# An antibody Fv against an acyl carrier protein from Coriobacteriia

A phenylalanine stands out from the binding site on this acyl carrier protein from Coriobacteriia. It lies on a helix, near a stretch of small hydrophobic side chains and a group of acidic ones. All structures here are models, and the effects on binding are computed estimates that no experiment has tested.

Target: MFESVKDILEHYTEYEVREDSSLMGDLRLSSFDLAAIVAEFEDRFSITVDDRDIVNLVTVQDVIDYLEKKTR

Starting Fv: VH: EVQLVESGGGLVQPGGSLRLSCAASGFSVRRYAMSWVRQAPGKGLEWVASIVSRFGEIDYADSVKGRFTISADTSKNTAYLQMNSLRAEDTAVYYCARVEGQHKPIALWGQGTLVTVSS VL: DIQMTQSPSSLSASVGDRVTITCRASQDINNYLAWYQQKPGKAPKLLIYSASSLESGVPSRFSGSGSGTDFTLTISSLQPEDFATYYCQQSDELPWTFGQGTKVEIK

Predicted structure:
């Protein structure tokens, strides 16, 4: 899961993608980036992301945990 | 096929109003940030407004703030630009755009719709 | 606001020429720089994003370089379909701003 998430995130940031990286702090992702990233995850993993869940996705690990839960 | 089609342009007098529409197909306007960019005849490009519907974020250029309103209607899969108190300097082709992100701002543009503000 | 200054404002060139267009930002914008091509009566078309990444479907004769404040678009061998106006755009901060454009004309 980490490699799949990293593969997508690398297109939006120049910073190193680590499991403990914060999306907006360490990776410097804007709200424009986050909207596109969520859409790309929805398409690639064939899931629907609830907008209310996005506020809880602070780190790369949070994204991994969320995607694993949604694809179970 | 992903595309954007603008409509609603036309001739309007100073102080008038117009509502531009941007119909999207092949994706949901709720899932992507949408933007309006304009180009005065023979001039360059100017960013006007953006909406990130998923986060409820809206931004305007200072030149239109208080006069223009960007919105999106997910049920019609359409973004809008309500333009009030129009001025001659608002005369331009208005492009709708899907924002791909800060790293890749605009890969998808509509064909544009002309707004002419003239007495 | 970040000002974007393109050079030259226009140029004349022949098919097969190497063309170089520059863009300077009024402050460091990292690599948040895009290049667009626009033909008369058409919407802009994305060529380059993140300063040097080639958009899908764009011919490899187009390339971008630079970071910080100084950026370059290069067309290695100009083709008849490349006569157009080119714009740079910063996406580092709102308001997003464009260069004034560079018109590439047939000599």
């Amino acid at each position: 899961m980490f490699e799949s998430v990293k593969d997508i995130l690398e297109h939006y940031t120049e910073y190193e993608v680590r499991e403990d990286s914060s999306l907006m702090g360490d990776l410097r992702l804007s709200s424009f980036d986050l909207a596109a990233i969520v859409a790309e995850f929805e398409d690639r993993f064939s899931i629907t992301v609830d907008d209310r869940d996005i506020v809880n996705l602070v780190t790369v690990q949070d994204v991994i945990d969320y995607l694993e839960k949604k694809t179970r | 096929e992903v595309q954007l089609v603008e409509s609603g342009g036309g001739l309007v007098q100073p102080g008038g109003s117009l509502r531009l529409s941007c119909a999207a197909s092949g994706f949901s306007v709720r899932r992507y940030a949408m933007s309006w960019v304009r180009q005065a005849p023979g001039k360059g490009l100017e960013w006007v407004a953006s909406i990130v519907s998923r986060f409820g974020e809206i931004d305007y250029a200072d030149s239109v703030k208080g006069r223009f309103t960007i919105s999106a209607d997910t049920s019609k899969n359409t973004a809008y630009l309500q333009m009030n108190s129009l001025r001659a300097e608002d005369t331009a082709v208005y492009y709708c755009a899907r924002v791909e992100g800060q790293h890749k701002p605009i890969a998808l543009w509509g064909q544009g719709t002309l707004v002419t503000v003239s007495s | 606001d970040i000002q974007m200054t393109q050079s030259p404002s226009s140029l004349s060139a022949s098919v097969g020429d190497r063309v170089t267009i520059t863009c300077r930002a009024s402050q460091d914008i990292n690599n948040y720089l895009a290049w667009y091509q626009q033909k008369p009566g058409k919407a802009p078309k994305l060529l380059i994003y993140s300063a040097s990444s080639l958009e899908s479907g764009v011919p490899s004769r187009f390339s971008g370089s630079g970071s910080g404040t100084d950026f370059t678009l290069t067309i290695s061998s100009l083709q008849p379909e490349d006569f157009a106006t080119y714009y740079c755009q910063q996406s580092d901060e709102l308001p997003w701003t464009f260069g004034q454009g560079t018109k590439v004309e047939i000599k």

Numbering is sequential along each chain, and binder residues are marked heavy or light. At the start, the phenylalanine, target F32, is surrounded by heavy A33, S50, V52 and V99 and light L94 and W96. Each design is compared with the baseline, the best design up to that point.

## Heavy V99I

The heavy V99I variant is predicted to engage the target about as strongly as the baseline. Isoleucine in CDR-H3 rests against target F32 just as valine does, so the extra carbon seems to fit without adding much. The mutation is not kept.

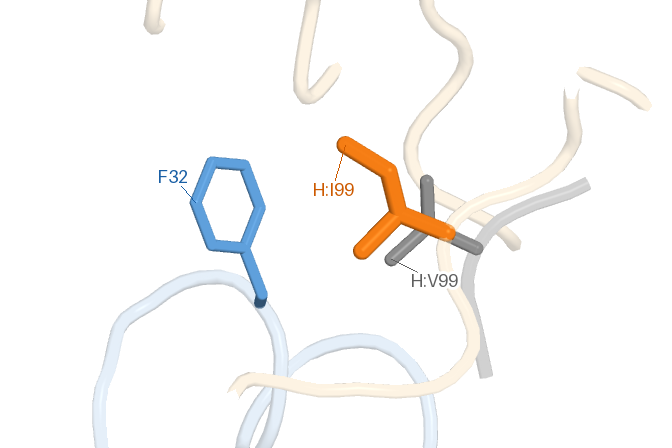
Heavy V99I beside target F32, with the old side chain gray, the new one orange and target residues blue. These views use one predicted model apiece and draw its polar contacts as dashes; the description keeps to bonds found in a majority of the models.

## Heavy R30H and R54E

With heavy R30H and R54E, the binder is predicted to grip the target worse. In CDR-H2, heavy R54 forms salt bridges with target E42 and D51 and a hydrogen bond to the V49 backbone. Glutamate loses these and brings negative charge near D51, a likely penalty, while heavy H30 trades a salt bridge to D51 for a hydrogen bond. Heavy R31 shifts toward D51, giving up target D43. Neither mutation is kept.

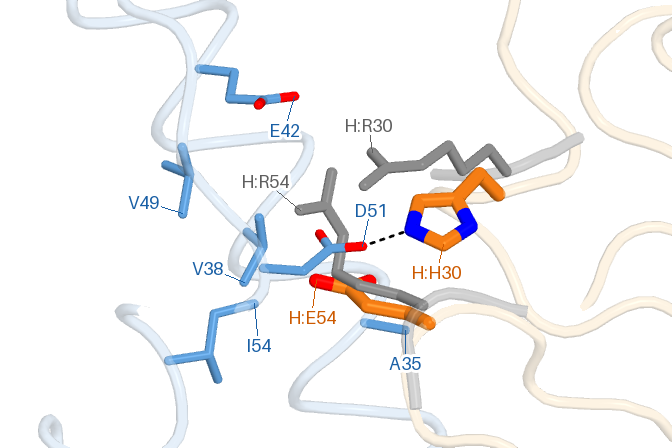
Heavy R30H and R54E near target E42, V49 and D51.

## Heavy R31Q and Y32H, light Y32I

The predicted consequence of heavy R31Q and Y32H with light Y32I is roughly preserved binding. In CDR-H1, glutamine still lies against target A39 but lacks arginine's hydrogen bond to that backbone and its salt bridges to E42 and D43. Heavy H32 loses the tyrosine's packing on target A36 and A39, and light I32 makes no lasting contact. The contacts do not explain why these losses cost so little. The baseline stays.

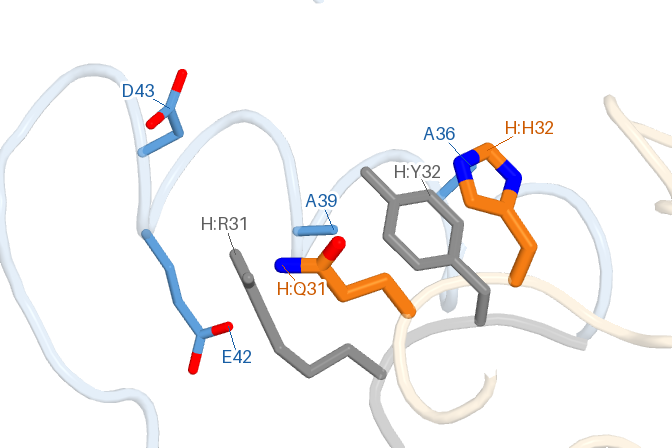
Heavy R31Q and Y32H with target A36, A39, E42 and D43.

## Heavy R31V

With heavy R31V in place, the binder is expected to fall far short of the baseline. Valine keeps only the packing on target A39, and heavy Y32 loses its own contact there. The glutamine design also lacks the salt bridges, so charge is probably not the whole explanation; a short, branched, nonpolar side chain may suit this acidic edge poorly. Arginine stays.

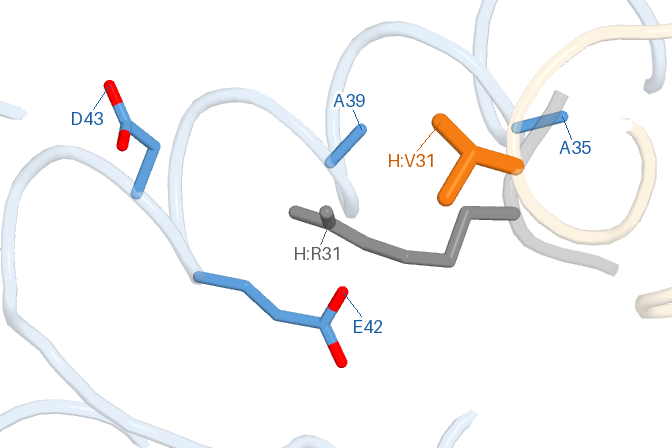
Heavy R31V with target A39, E42 and D43.

## Heavy Y32E and R54D, light W96F

The bottom line on heavy Y32E and R54D with light W96F is much poorer predicted binding. Heavy D54 puts a carboxylate near target D51, and heavy E32 only grazes the alanine surface that tyrosine covers. Light F96 still meets target F32. Repulsion and lost packing are both plausible causes, and the set is dropped.

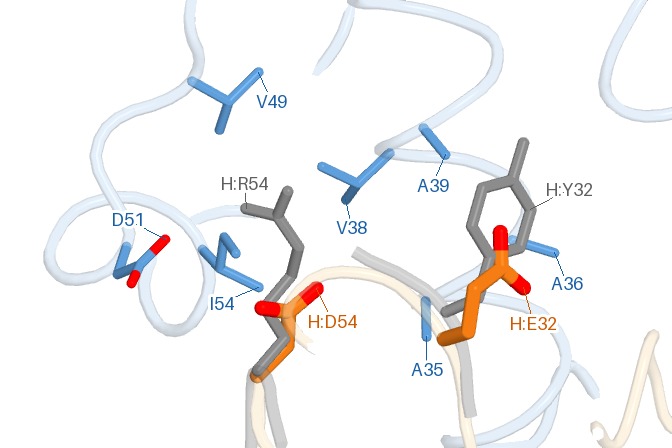
Heavy R54D and Y32E near target A36, A39 and D51.

## Heavy R54P and F55V, light N31Q

The variant with heavy R54P and F55V and light N31Q is predicted to engage the target far more weakly. It has no reliable modeled pose, so its contacts cannot be read. It removes the CDR-H2 arginine and the ring that covers target S31, L34, A35 and I54, whereas light N31 only brushes target E14. None of the mutations is kept.

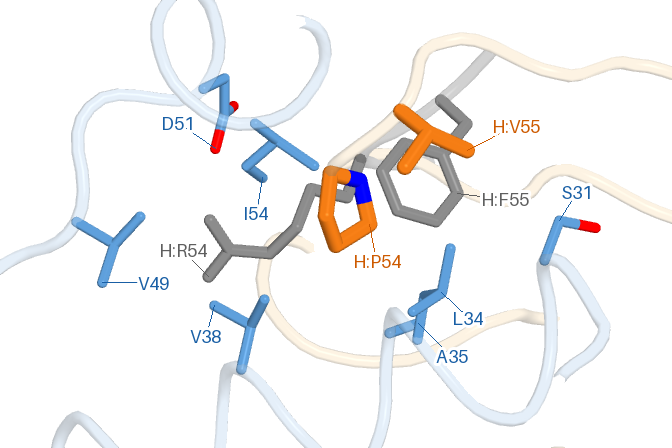
Heavy R54P and F55V near target L34, A35, D51 and I54.

## Heavy R30L and G101T

With heavy R30L and G101T, the modeled grip is about the same. Leucine gives up the salt bridge to target D51, and threonine packs against target Y12 as heavy H103 leaves it. The lost bridge may be dispensable, or the mutations may offset each other. The baseline is unchanged.

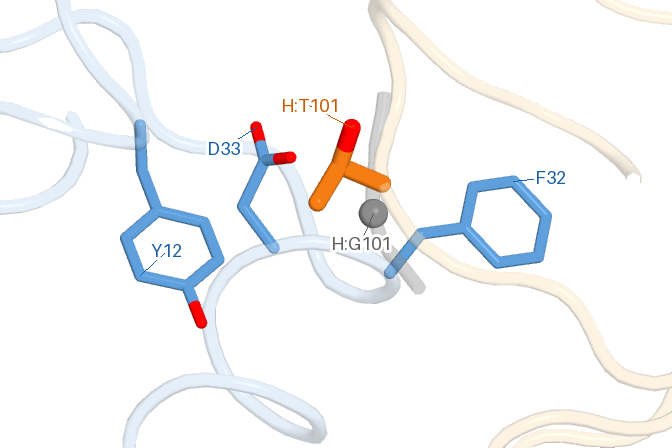
Heavy G101T with target Y12, F32 and D33.

## Heavy E100L and I106P

The predicted consequence of heavy E100L and I106P is strengthened binding. New contacts do not account for it: leucine, like glutamate, only skims target Y12 and A36, position 106 stays out of contact, and heavy H103 loses its packing on Y12. Removing a negative charge near an acidic target may help, as may stiffening CDR-H3 with proline. Both mutations enter the baseline.

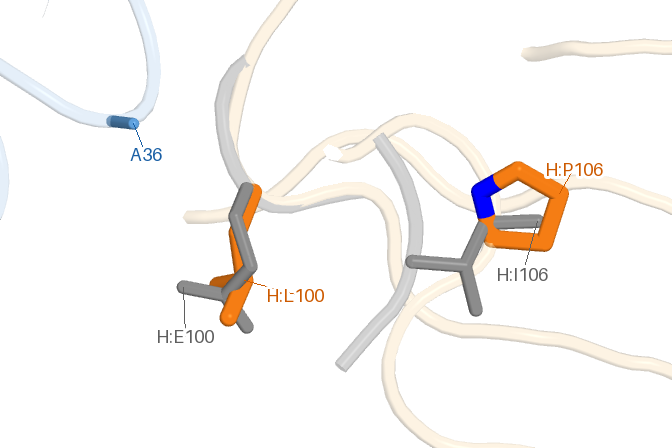
Heavy E100L and I106P, shown with target A36.

## Heavy F55W

With heavy F55W in place, the binder is predicted to underperform the baseline. Tryptophan covers the same target residues, S31, L34, A35 and I54, but neighboring heavy R54 loses its hydrogen bond to the target V49 backbone and its packing on I54. The larger ring probably crowds the arginine, and it is not kept.

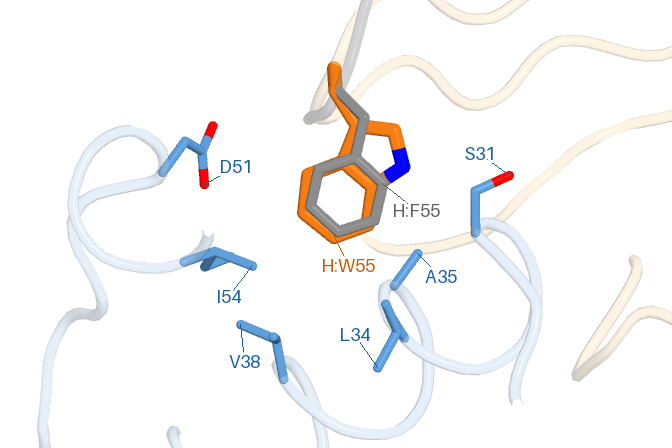
Heavy F55W with target S31, L34, A35 and I54.

## Heavy V99I, Q102K and H103K

The bottom line on heavy V99I, Q102K and H103K is essentially unchanged predicted binding. Heavy K103 spreads along target H11 through E14, forming a salt bridge with E14, where histidine makes only glancing contact. Heavy K102 loses a hydrogen bond to target S30, and heavy I99 still meets F32. The wider footprint brings no net gain, and the baseline stays.

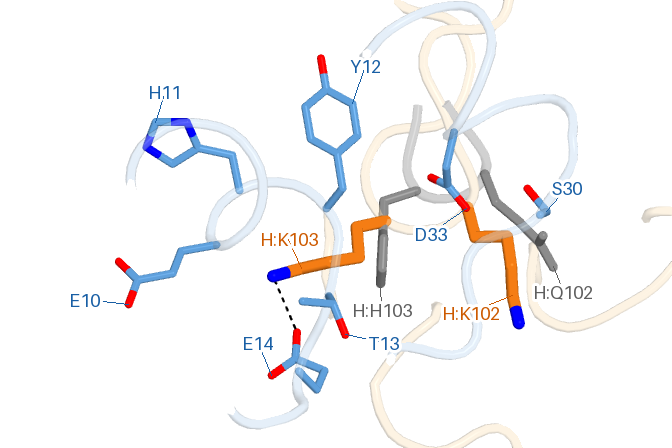
Heavy Q102K and H103K near target Y12, E14, S30 and D33.

## Heavy Q102K and A107K, light N30D

The variant with heavy Q102K and A107K and light N30D is predicted to engage the target more strongly. Heavy K102 retains its backbone hydrogen bond to target D33 and packs against F32 as well as S30. Heavy K107 makes no lasting contact, and light D30 sits near the like-charged target E14. A more positive CDR-H3 may suit this acidic protein, but the previous design also adds lysines without gain, so the cause is uncertain. All three mutations are carried forward.

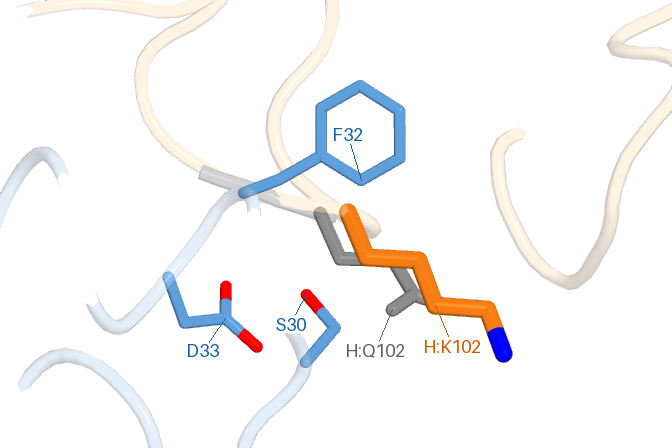
Heavy Q102K with target S30, F32 and D33.

## Heavy R54Y, light Y32V

With heavy R54Y and light Y32V, the binder is expected to grip far worse, and no dependable pose emerges. Tyrosine cannot supply arginine's salt bridges to target E42 and D51. That seems the likelier cause, since light Y32 merely grazes target E14, but the effects are not separated. Both are dropped.

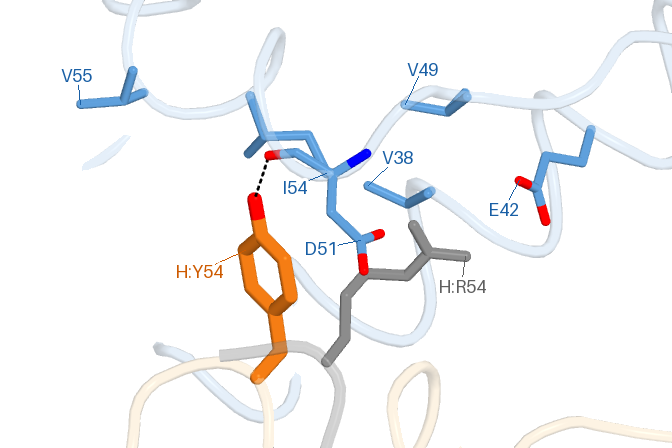
Heavy R54Y near target V38, E42, V49 and D51.

## Heavy A33G and F55G

The computed consequence of heavy A33G and F55G is greatly weakened binding. Glycine at heavy 55 leaves the patch around target L34 and I54 uncovered. Heavy G33 hardly reaches target F32, and light L94 loses that ring too. Lost hydrophobic burial and floppier loops may both contribute, and neither glycine is kept.

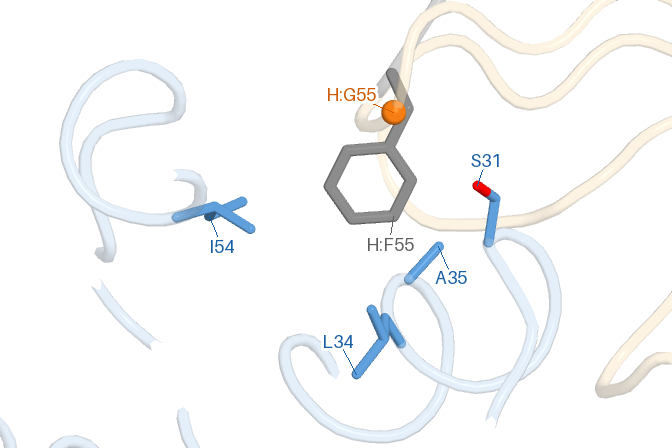
Heavy F55G with target S31, L34, A35 and I54.

## Heavy R31N and R54K

With heavy R31N and R54K in place, the binder is predicted to trail the baseline. Asparagine keeps only the packing on target A39. Lysine still meets target V38 and pairs with D51, but misses E42 and the V49 backbone, which suggests that arginine's broad guanidinium group spans partners a single amine cannot. Either mutation could cause the decline, and both arginines stay.

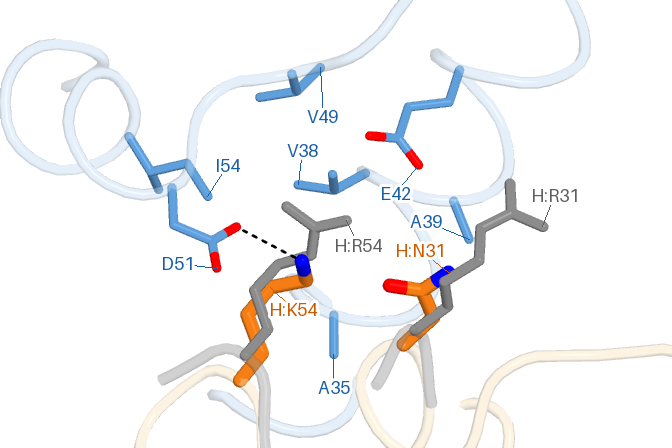
Heavy R31N and R54K with target A39, E42, V49 and D51.

## Heavy R31W, Y32W and F55E

The bottom line on heavy R31W, Y32W and F55E is far poorer predicted binding, with no trustworthy pose. The tryptophans add bulk where the baseline meets target A39, and glutamate replaces the ring on a largely hydrophobic patch. Any of these could disrupt the fit, and the set is discarded.

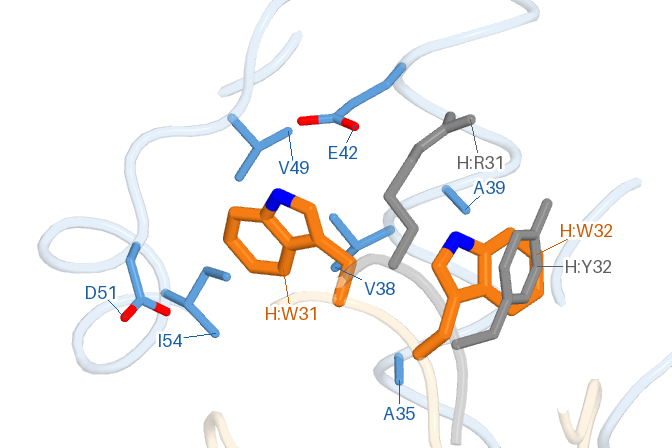
Heavy R31W and Y32W near target A35, A39 and E42.

## Heavy F55Y

The heavy F55Y variant is predicted to engage the target more strongly than the baseline. Tyrosine covers target S31, L34, A35 and I54 as phenylalanine does, while heavy V99 loses its packing on F32. No new hydrogen bond appears, so the contacts leave the gain unexplained. The hydroxyl may offer a useful polar edge without tryptophan's width. Tyrosine joins the baseline.

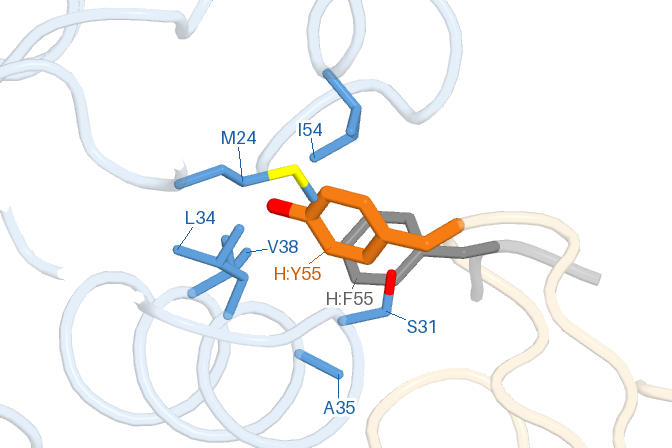
Heavy F55Y with target S31, L34, A35 and I54.

## Heavy R31A and G101S

With heavy R31A and G101S, the predicted grip is much worse. Alanine falls short of target E42 and D43 and only brushes the helix. Serine gains a hydrogen bond to target D33 and packs against Y12, which heavy K104 leaves. The result with valine points to heavy position 31 as the likelier cause. Neither mutation is kept.

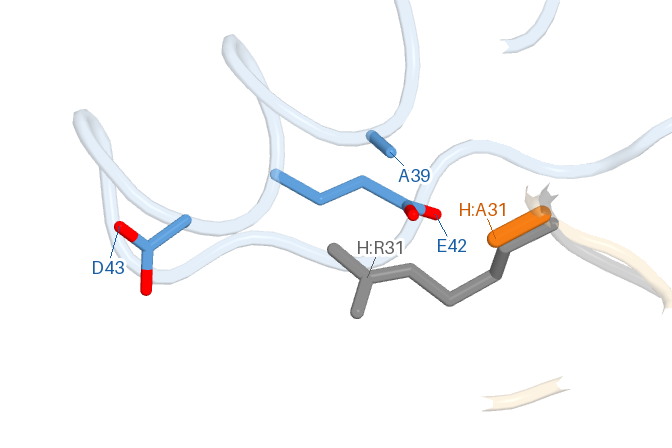
Heavy R31A with target A39, E42 and D43.

## Heavy G101L, light Y32T

The predicted consequence of heavy G101L and light Y32T is sharply weakened binding. Leucine takes over target Y12 from heavy K104, and light T32 loses the tyrosine's faint contact with target E14. These modest changes do not explain so large a drop. Leucine may strain CDR-H3, though the light mutation could also be responsible. Both are dropped.

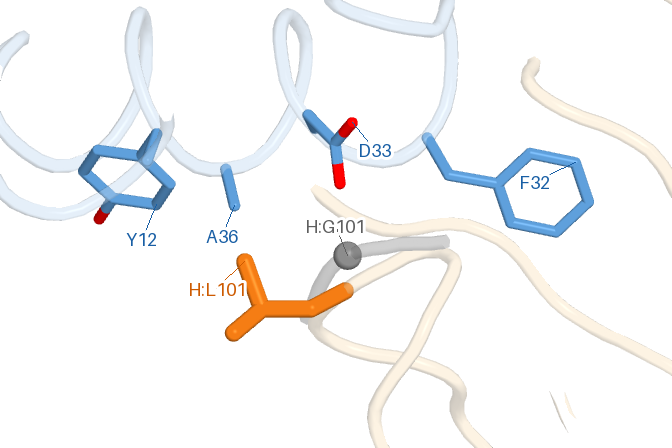
Heavy G101L with target Y12, F32, D33 and A36.

## The resulting design

The best design carries heavy F55Y, E100L, Q102K, I106P and A107K and light N30D. It is predicted to bind far better than the starting Fv, with a confidently modeled interface.

Final Fv: VH: EVQLVESGGGLVQPGGSLRLSCAASGFSVRRYAMSWVRQAPGKGLEWVASIVSRYGEIDYADSVKGRFTISADTSKNTAYLQMNSLRAEDTAVYYCARVLGKHKPPKLWGQGTLVTVSS VL: DIQMTQSPSSLSASVGDRVTITCRASQDIDNYLAWYQQKPGKAPKLLIYSASSLESGVPSRFSGSGSGTDFTLTISSLQPEDFATYYCQQSDELPWTFGQGTKVEIK

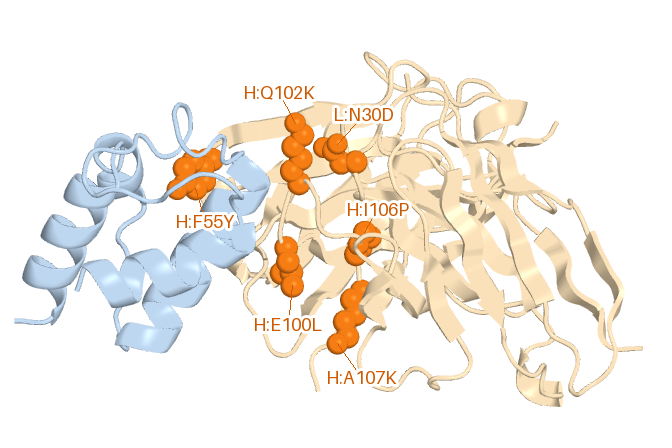
The final complex, with the target pale blue, the binder pale orange and side chains that differ from the start as orange spheres.

## What this target wants from a binder

The predictions favor enclosing target F32 with heavy A33, S50 and V52 and light L94 and W96. The patch at target S31, L34, A35 and I54 suits a single aromatic ring at heavy 55, with tyrosine ahead of phenylalanine and tryptophan behind it.

At target E42, D43 and D51, the models favor arginines at heavy 31 and 54. Every design replacing heavy R54 fares worse, although each also carries other mutations. Heavy 31 tolerates glutamine in one combination, and heavy R30 appears less essential.

In CDR-H3, the favored design holds target S30 and D33 through heavy K102, and H11 and Y12 through heavy K104. It also carries heavy L100, P106 and K107, whose individual contributions are unresolved. The predictions argue against acidic side chains facing target D51, short ones at heavy 31 and loss of the ring at heavy 55. Extra CDR-H3 contacts with target Y12 or E14 give no assurance of better predicted binding.